Engineer: The target is a PCP reductase family protein from an Omnitrophica bacterium, possibly just one domain. The site is a largely nonpolar patch of helices and loops, facing a helical minibinder of 78 residues.

Target: MTDSPKVNADFPWDSDAAAKFQEMLRRMPVFARPMAERPVARKAEQLAVAGGQSAVSVRYLIDAFFEVTPFGFHGPMMTDMEAVGLDYRSFGHPRDYTRG

Starting binder: PASLKELKKAFKELVKELKELFKEKGLEEEIDELVSWLRRQFKRIVSFAKKGKDYESGIKKIKGIREGFLEFFKKLKD

Predicted structure:
Amino acid sequence: MTDSPKVNADFPWDSDAAAKFQEMLRRMPVFARPMAERPVARKAEQLAVAGGQSAVSVRYLIDAFFEVTPFGFHGPMMTDMEAVGLDYRSFGHPRDYTRG
Amino acid sequence: PASLKELKKAFKELVKELKELFKEKGLEEEIDELVSWLRRQFKRIVSFAKKGKDYESGIKKIKGIREGFLEFFKKLKD
Repeated sequence: MTDSPKVNADFPWDSDAAAKFQEMLRRMPVFARPMAERPVARKAEQLAVAGGQSAVSVRYLIDAFFEVTPFGFHGPMMTDMEAVGLDYRSFGHPRDYTRG
Repeated sequence: PASLKELKKAFKELVKELKELFKEKGLEEEIDELVSWLRRQFKRIVSFAKKGKDYESGIKKIKGIREGFLEFFKKLKD
């Protein structure tokens, strides 16, 4: 058990999750990337730790994106996830376009 | 029922509003990238609306993007 909930460079990521995270960031406007990269990574690591995991898998990356991303951007986010192969539906996130 | 013409109008108004907001926030140099990104999202929205014959849902997505940028600027302030 870690000393506290934390985000750190030493917490490992599954290689597929890390690669898909970078693909998601590349699809964002450059001016927005700094506001997403660190908060999403931090949340994904926190969720993985809370789930008793030793690494960030795709599931936690997806959950982190949904938690961190403003609701109005969920539509563009989900479309990008589909493009990079992040199967958010299999992890309980339905596609709902009525609000954004 | 909403139409493609109404969806285009909503997008044009969004672009105008966000360009002015970016200028107000000192992000004039980012406006070209903003417009490019908005146009990419609009193409996606139009494609989905045509397939589903549901332009009202497209207008709601335009409004969602506006709300997303308002929240984005709240976070920058913090």

Analyst: The structures and their effects on binding are all computed predictions, so they may be mistaken.

Engineer: Binder Gln41, in helix 2, rests against target Pro76. What does Q41M do?

Analyst: It is predicted to weaken binding sharply, and no reliable pose emerges. Glutamine's polar tip may matter, but its contact with proline doesn't explain so large an effect.

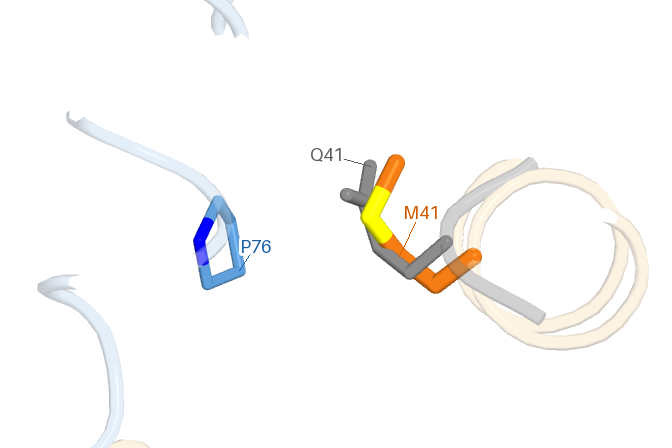
Q41M beside target Pro76, with the old side chain gray, the new one orange and target residues blue. Throughout, dashed lines are the polar contacts of just the one model drawn; a bond that most other predictions lack is treated as absent in the text.

Engineer: And K61R/G68A/L76M, in helix 3? Lys61 meets target Tyr97, Gly68 grazes target Pro70, Gly72 and Phe73, and Leu76 touches target Met35.

Analyst: This mutant ranks lower. Arg61 moves to target Thr98, Ala68 presses on target Gly72 and Phe73, and Met76 keeps target Met35. Binder Arg44 loses its salt bridge to target Asp80, but no single cause stands out.

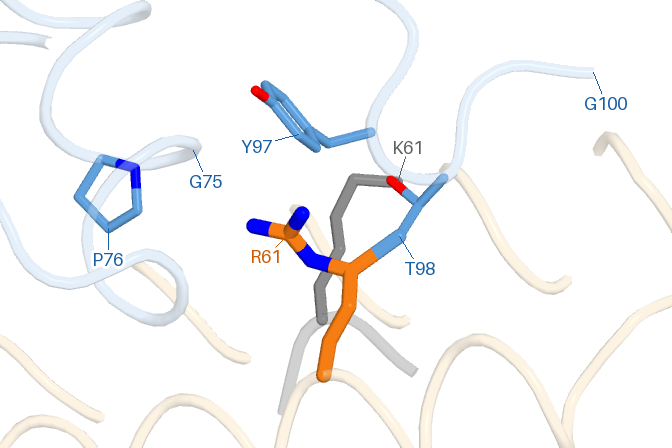
K61R near target Tyr97 and Thr98.

Engineer: Binder Phe72 lies against target Phe31, Ala32 and Met35. What about F72M?

Analyst: It is predicted to strengthen binding and enters the parent sequence. Met72 contacts target Met35 and Phe73, where a flexible chain may fit better than a rigid ring. Arg44's salt bridge disappears here too, so it seems dispensable.

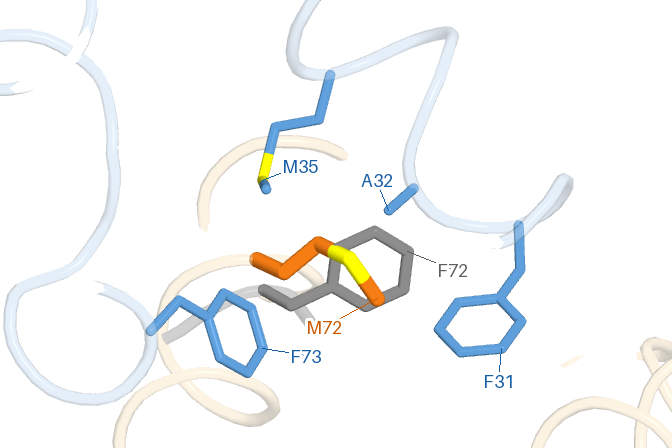
F72M among target Phe31, Ala32, Met35 and Phe73.

Engineer: What of E33D/G64S/G68D? Glu33 covers target Pro29, Val30 and Phe31 and hydrogen-bonds to Val30's backbone, while both glycines only skim the target.

Analyst: The combination is expected to hurt. Asp33 and Asp68 make backbone hydrogen bonds and Ser64 finds no steady partner. The pose shifts, taking binder Trp37 and Gln41 off target Pro76, which may outweigh the new bonds.

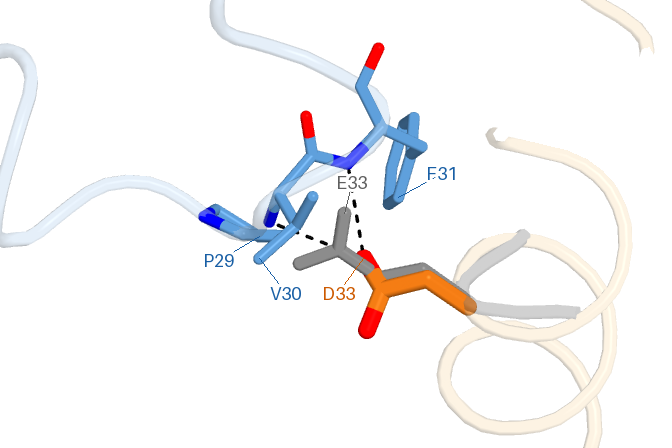
E33D near target Pro29, Val30 and Phe31, with the old binder laid onto the new pose.

Engineer: Binder Phe48, in helix 2, just brushes target Arg95. How does F48D fare?

Analyst: It ranks lower. Asp48 forms no lasting contact, even with arginine nearby. Aspartate gives up nonpolar surface and suits helices poorly, and either could contribute.

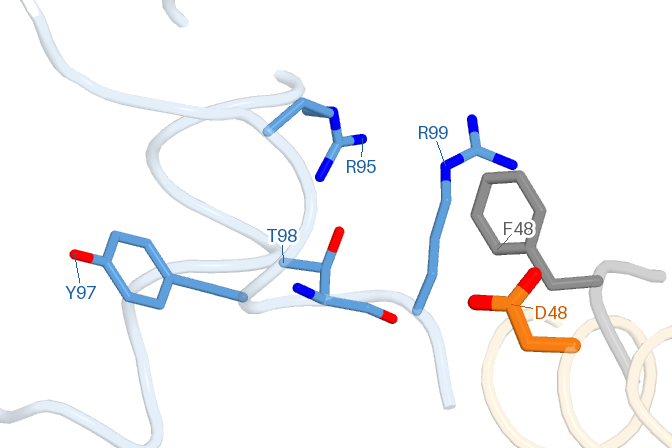
F48D near target Arg95 and Tyr97.

Engineer: And K60I/I65E/F69H? Lys60 has no steady partner, Ile65 grazes target Gly72 and Phe73, and Phe69 sits against target Phe31 and Phe73.

Analyst: The mutant ranks far lower, with no dependable pose. Charge and polarity beside those target rings are plausible causes, though the changes aren't separated.

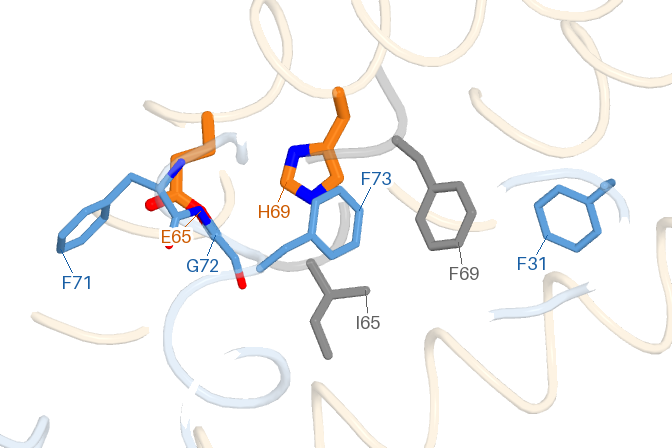
F69H and I65E near target Phe31, Gly72 and Phe73.

Engineer: Binder Lys75 hydrogen-bonds to the backbone of target Val68. What happens with K75E?

Analyst: Binding is predicted to weaken. Glu75 loses the contact, probably because a carboxylate cannot donate a hydrogen bond to a backbone carbonyl.

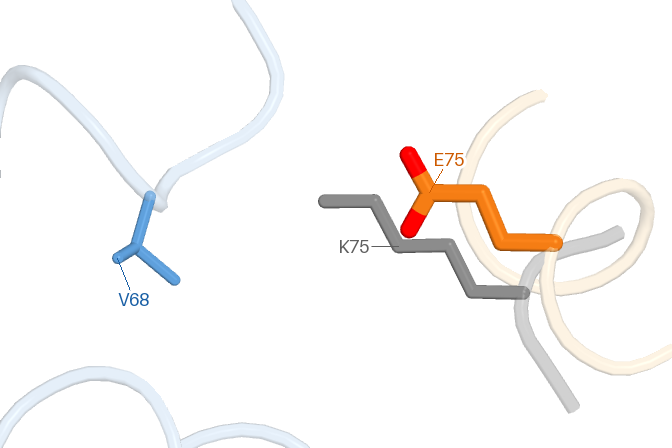
K75E beside target Val68.

Engineer: What about R44F? Arg44 touches and hydrogen-bonds to target Thr79, with the like charge of target Arg95 nearby.

Analyst: It is expected to hurt. Phe44 still touches the threonine but lacks the hydrogen bond, which may cost more than removing the repulsion gains.

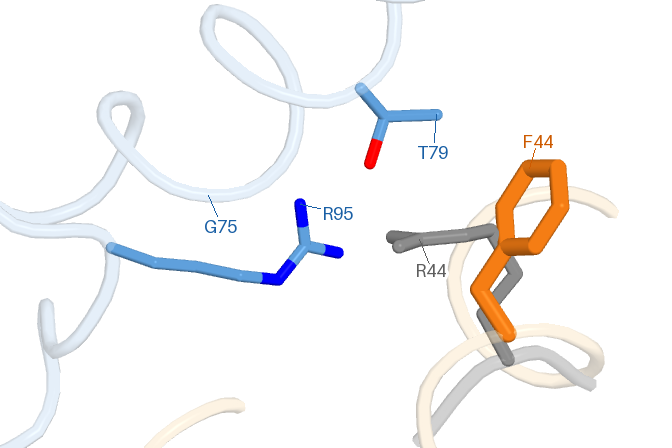
R44F near target Thr79 and Arg95.

Engineer: Does K60M matter, given that Lys60 makes no steady target contact?

Analyst: The ranking hardly moves, and the parent sequence stays. Met60 has no partner either, suggesting this position lies outside the interface.

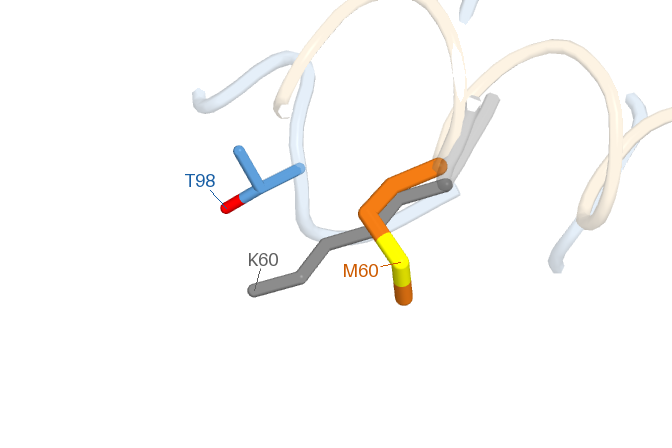
K60M with target Thr98.

Engineer: And I65L, where isoleucine only skims target Gly72 and Phe73?

Analyst: That is expected to help, and it carries forward. Leu65 settles against target Phe73, binder Met72 gains target Phe31, and binder Lys61 hydrogen-bonds to target Tyr97's backbone. Branching farther from the backbone probably lets leucine meet the ring better.

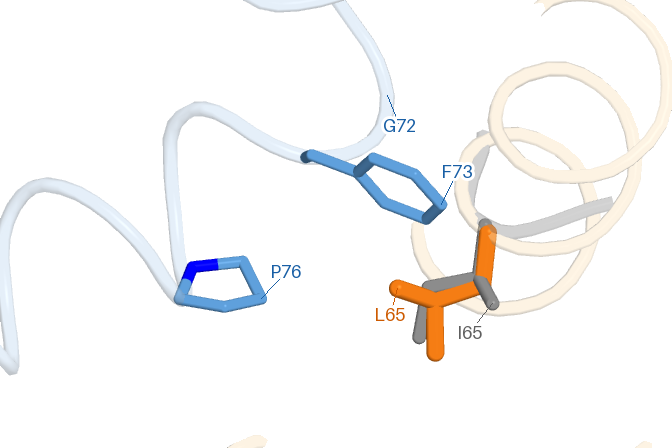
I65L near target Gly72, Phe73 and Pro76.

Engineer: With Leu65 against target Phe73, what does L65M do?

Analyst: It is predicted to weaken binding greatly. Met65 only grazes target Gly72 and Phe73, and binder Met72 loses target Phe31. Shape seems to matter here beyond simply being nonpolar.

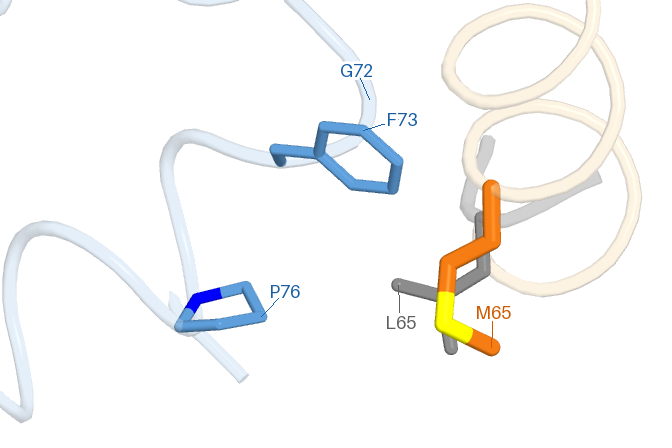
L65M near target Gly72, Phe73 and Pro76.

Engineer: What about E30H/G64D/G68A? Existing contacts are all faint: Glu30 with target Val30 and Phe31, Gly64 with target Gly72 and Gly100, and Gly68 with target Pro70 and Phe73.

Analyst: This ranks higher and becomes the parent sequence. His30 lies against target Val30 and Phe31, Asp64 reaches target Phe71, and Ala68 fits against target Pro70, Gly72 and Phe73. Filling gaps is a likely reason, and replacing glycines may steady helix 3. No change earns individual credit, and G68A also appeared in a lower-ranked mutant.

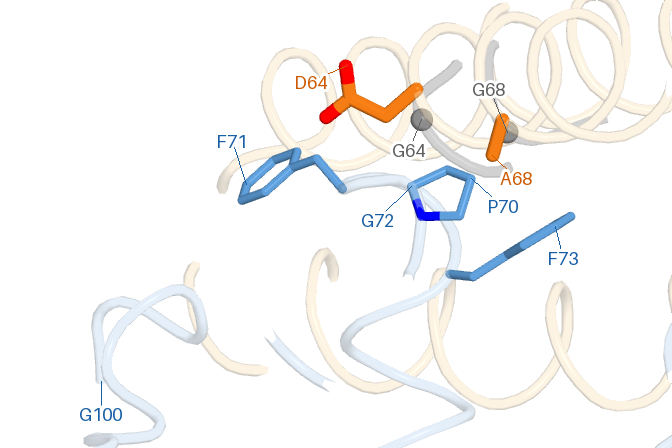
G68A and G64D near target Pro70, Phe71, Gly72 and Phe73.

Engineer: And R44T/F69W/E71Y? Arg44 now only brushes target Thr79, Phe69 contacts target Phe31 and Phe73, and Glu71 rests on target Pro70.

Analyst: Together they are expected to hurt. The new residues keep those partners, but binder Leu34 loses target Phe31, Met72 loses target Ala32, and Lys75 loses its hydrogen bond. The larger rings may displace their neighbors.

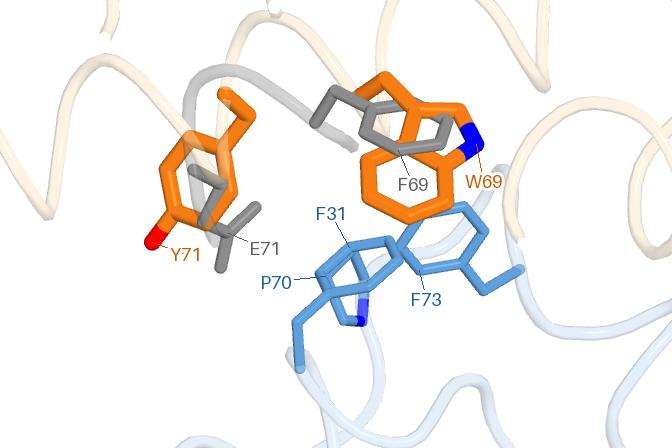
F69W and E71Y near target Phe31, Pro70 and Phe73.

Engineer: What does F69Y do at that position between target Phe31 and Phe73?

Analyst: It ranks about level and isn't adopted. Tyr69 keeps both partners, so the hydroxyl seems tolerated.

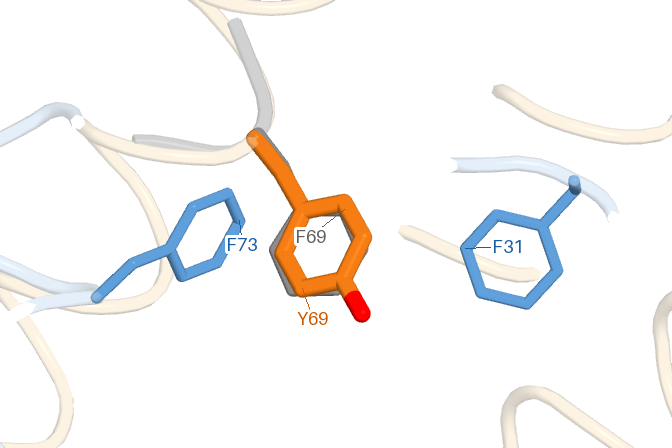
F69Y with target Phe31 and Phe73.

Engineer: How about F42H/E71I/D78S? Of these, only Glu71 steadily touches the target, at Pro70.

Analyst: Binding is predicted to stay much the same, so the parent sequence stands. Ile71 keeps the proline contact while the others remain unengaged, suggesting position 71 needs no charge.

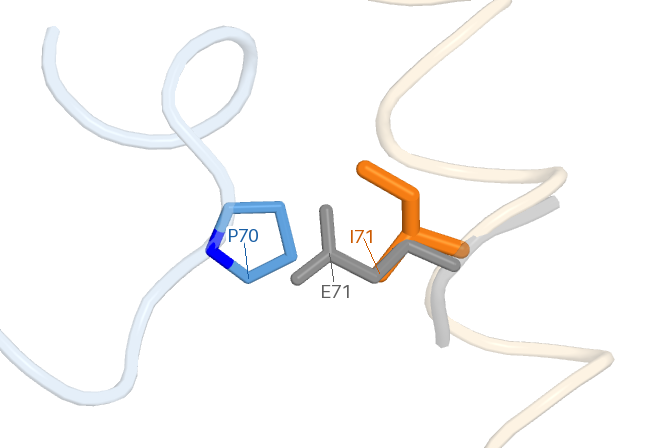
E71I beside target Pro70.

Engineer: And K61M/F69L/E71Y? Lys61 grazes target Tyr97, Phe69 spans target Phe31 and Phe73, and Glu71 meets target Pro70.

Analyst: This one ranks lower. Met61 brushes target Thr98 and Tyr71 keeps the proline, but Leu69 misses target Phe31 and binder Lys75 loses its hydrogen bond. Leucine may be too short, although E71Y, shared with another lower-ranked mutant, is also suspect.

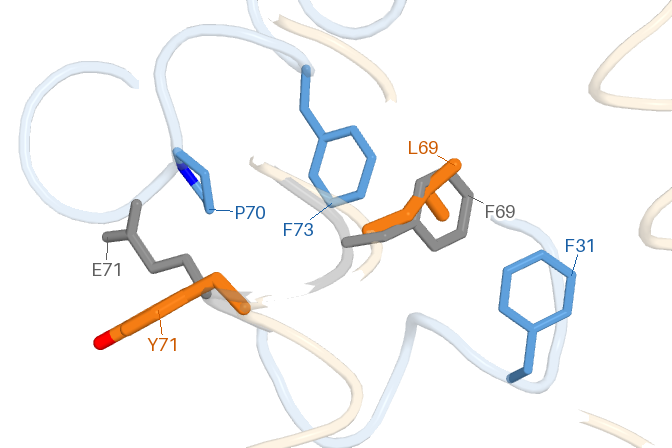
F69L and E71Y near target Phe31, Pro70 and Phe73.

Engineer: Binder Phe48 now leans on target Tyr97. What about F48L?

Analyst: It is expected to make little difference and isn't kept. Leu48 preserves that contact. Given the aspartate result, nonpolar character seems more important here than a ring.

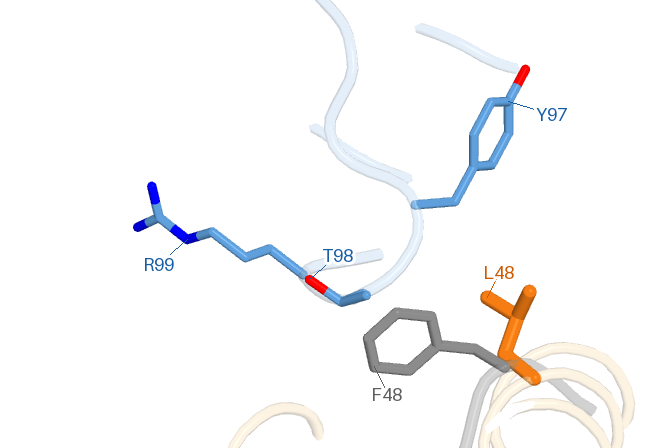
F48L near target Tyr97 and Thr98.

Engineer: What of H30W/K61I/A68Y? His30 touches target Val30 and Phe31, Lys61 skims target Tyr97, and Ala68 nestles against target Pro70, Gly72 and Phe73.

Analyst: It ranks much lower and yields no trustworthy pose. Tyrosine may overfill alanine's small space, but the other changes could contribute.

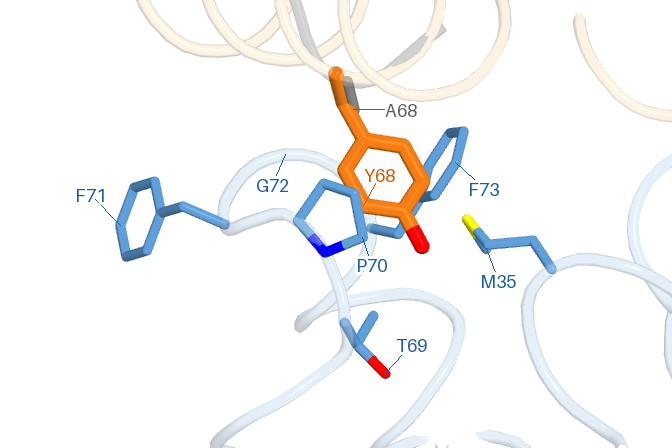
A68Y near target Pro70, Gly72 and Phe73, with the mutant laid onto the earlier design's pose.

Engineer: And Q41L/A68S/M72V? Gln41 meets target Pro76, Ala68 sits at target Pro70, Gly72 and Phe73, and Met72 touches target Ala32, Met35 and Phe73.

Analyst: These are predicted to weaken binding. Leu41 keeps its contact, and Ser68 hydrogen-bonds to target Gly72's backbone but loses Pro70. Val72 misses target Ala32, binder Leu76 leaves target Pro34 and Met35, and binder Lys75's hydrogen bond goes. Looser packing along helix 3 may be responsible.

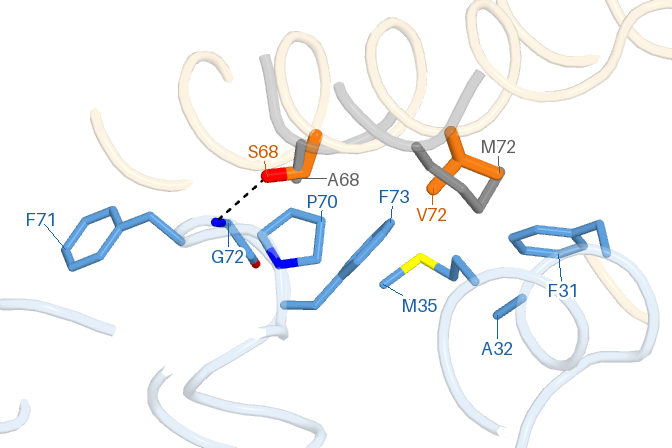
A68S and M72V near target Ala32, Met35, Pro70, Gly72 and Phe73.

Engineer: Which design is best overall?

Analyst: The one carrying E30H/G64D/I65L/G68A/F72M. It ranks far higher than the start, with a confidently predicted interface.

Final binder: PASLKELKKAFKELVKELKELFKEKGLEEHIDELVSWLRRQFKRIVSFAKKGKDYESGIKKIKDLREAFLEMFKKLKD

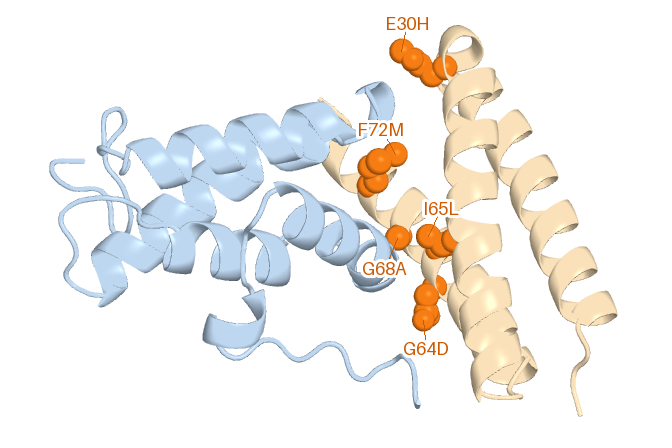
The final complex, with the target pale blue, the binder pale orange and side chains that differ from the start as orange spheres.

Engineer: So what does this target want from a binder?

Analyst: The predictions favor close nonpolar packing around target Phe31, Met35 and Phe73. On the binder, that means leucine at 65, phenylalanine or tyrosine at 69 and methionine at 72, alongside Phe22, Leu34, Trp37 and Leu76. Small Ala68, His30 and Asp64 are favored as a group.

Around that center, they favor keeping binder Gln41 against target Pro76, a nonpolar residue at 48 near target Tyr97, and Glu33 and Lys75 for hydrogen bonds to the target backbone. They argue against methionine at binder 41 or 65, phenylalanine at 44 and acids at 48 or 75. Less certainly, since these changes came in combinations, they disfavor bulk at 68, tyrosine at 71 and polar side chains at 65 or 69.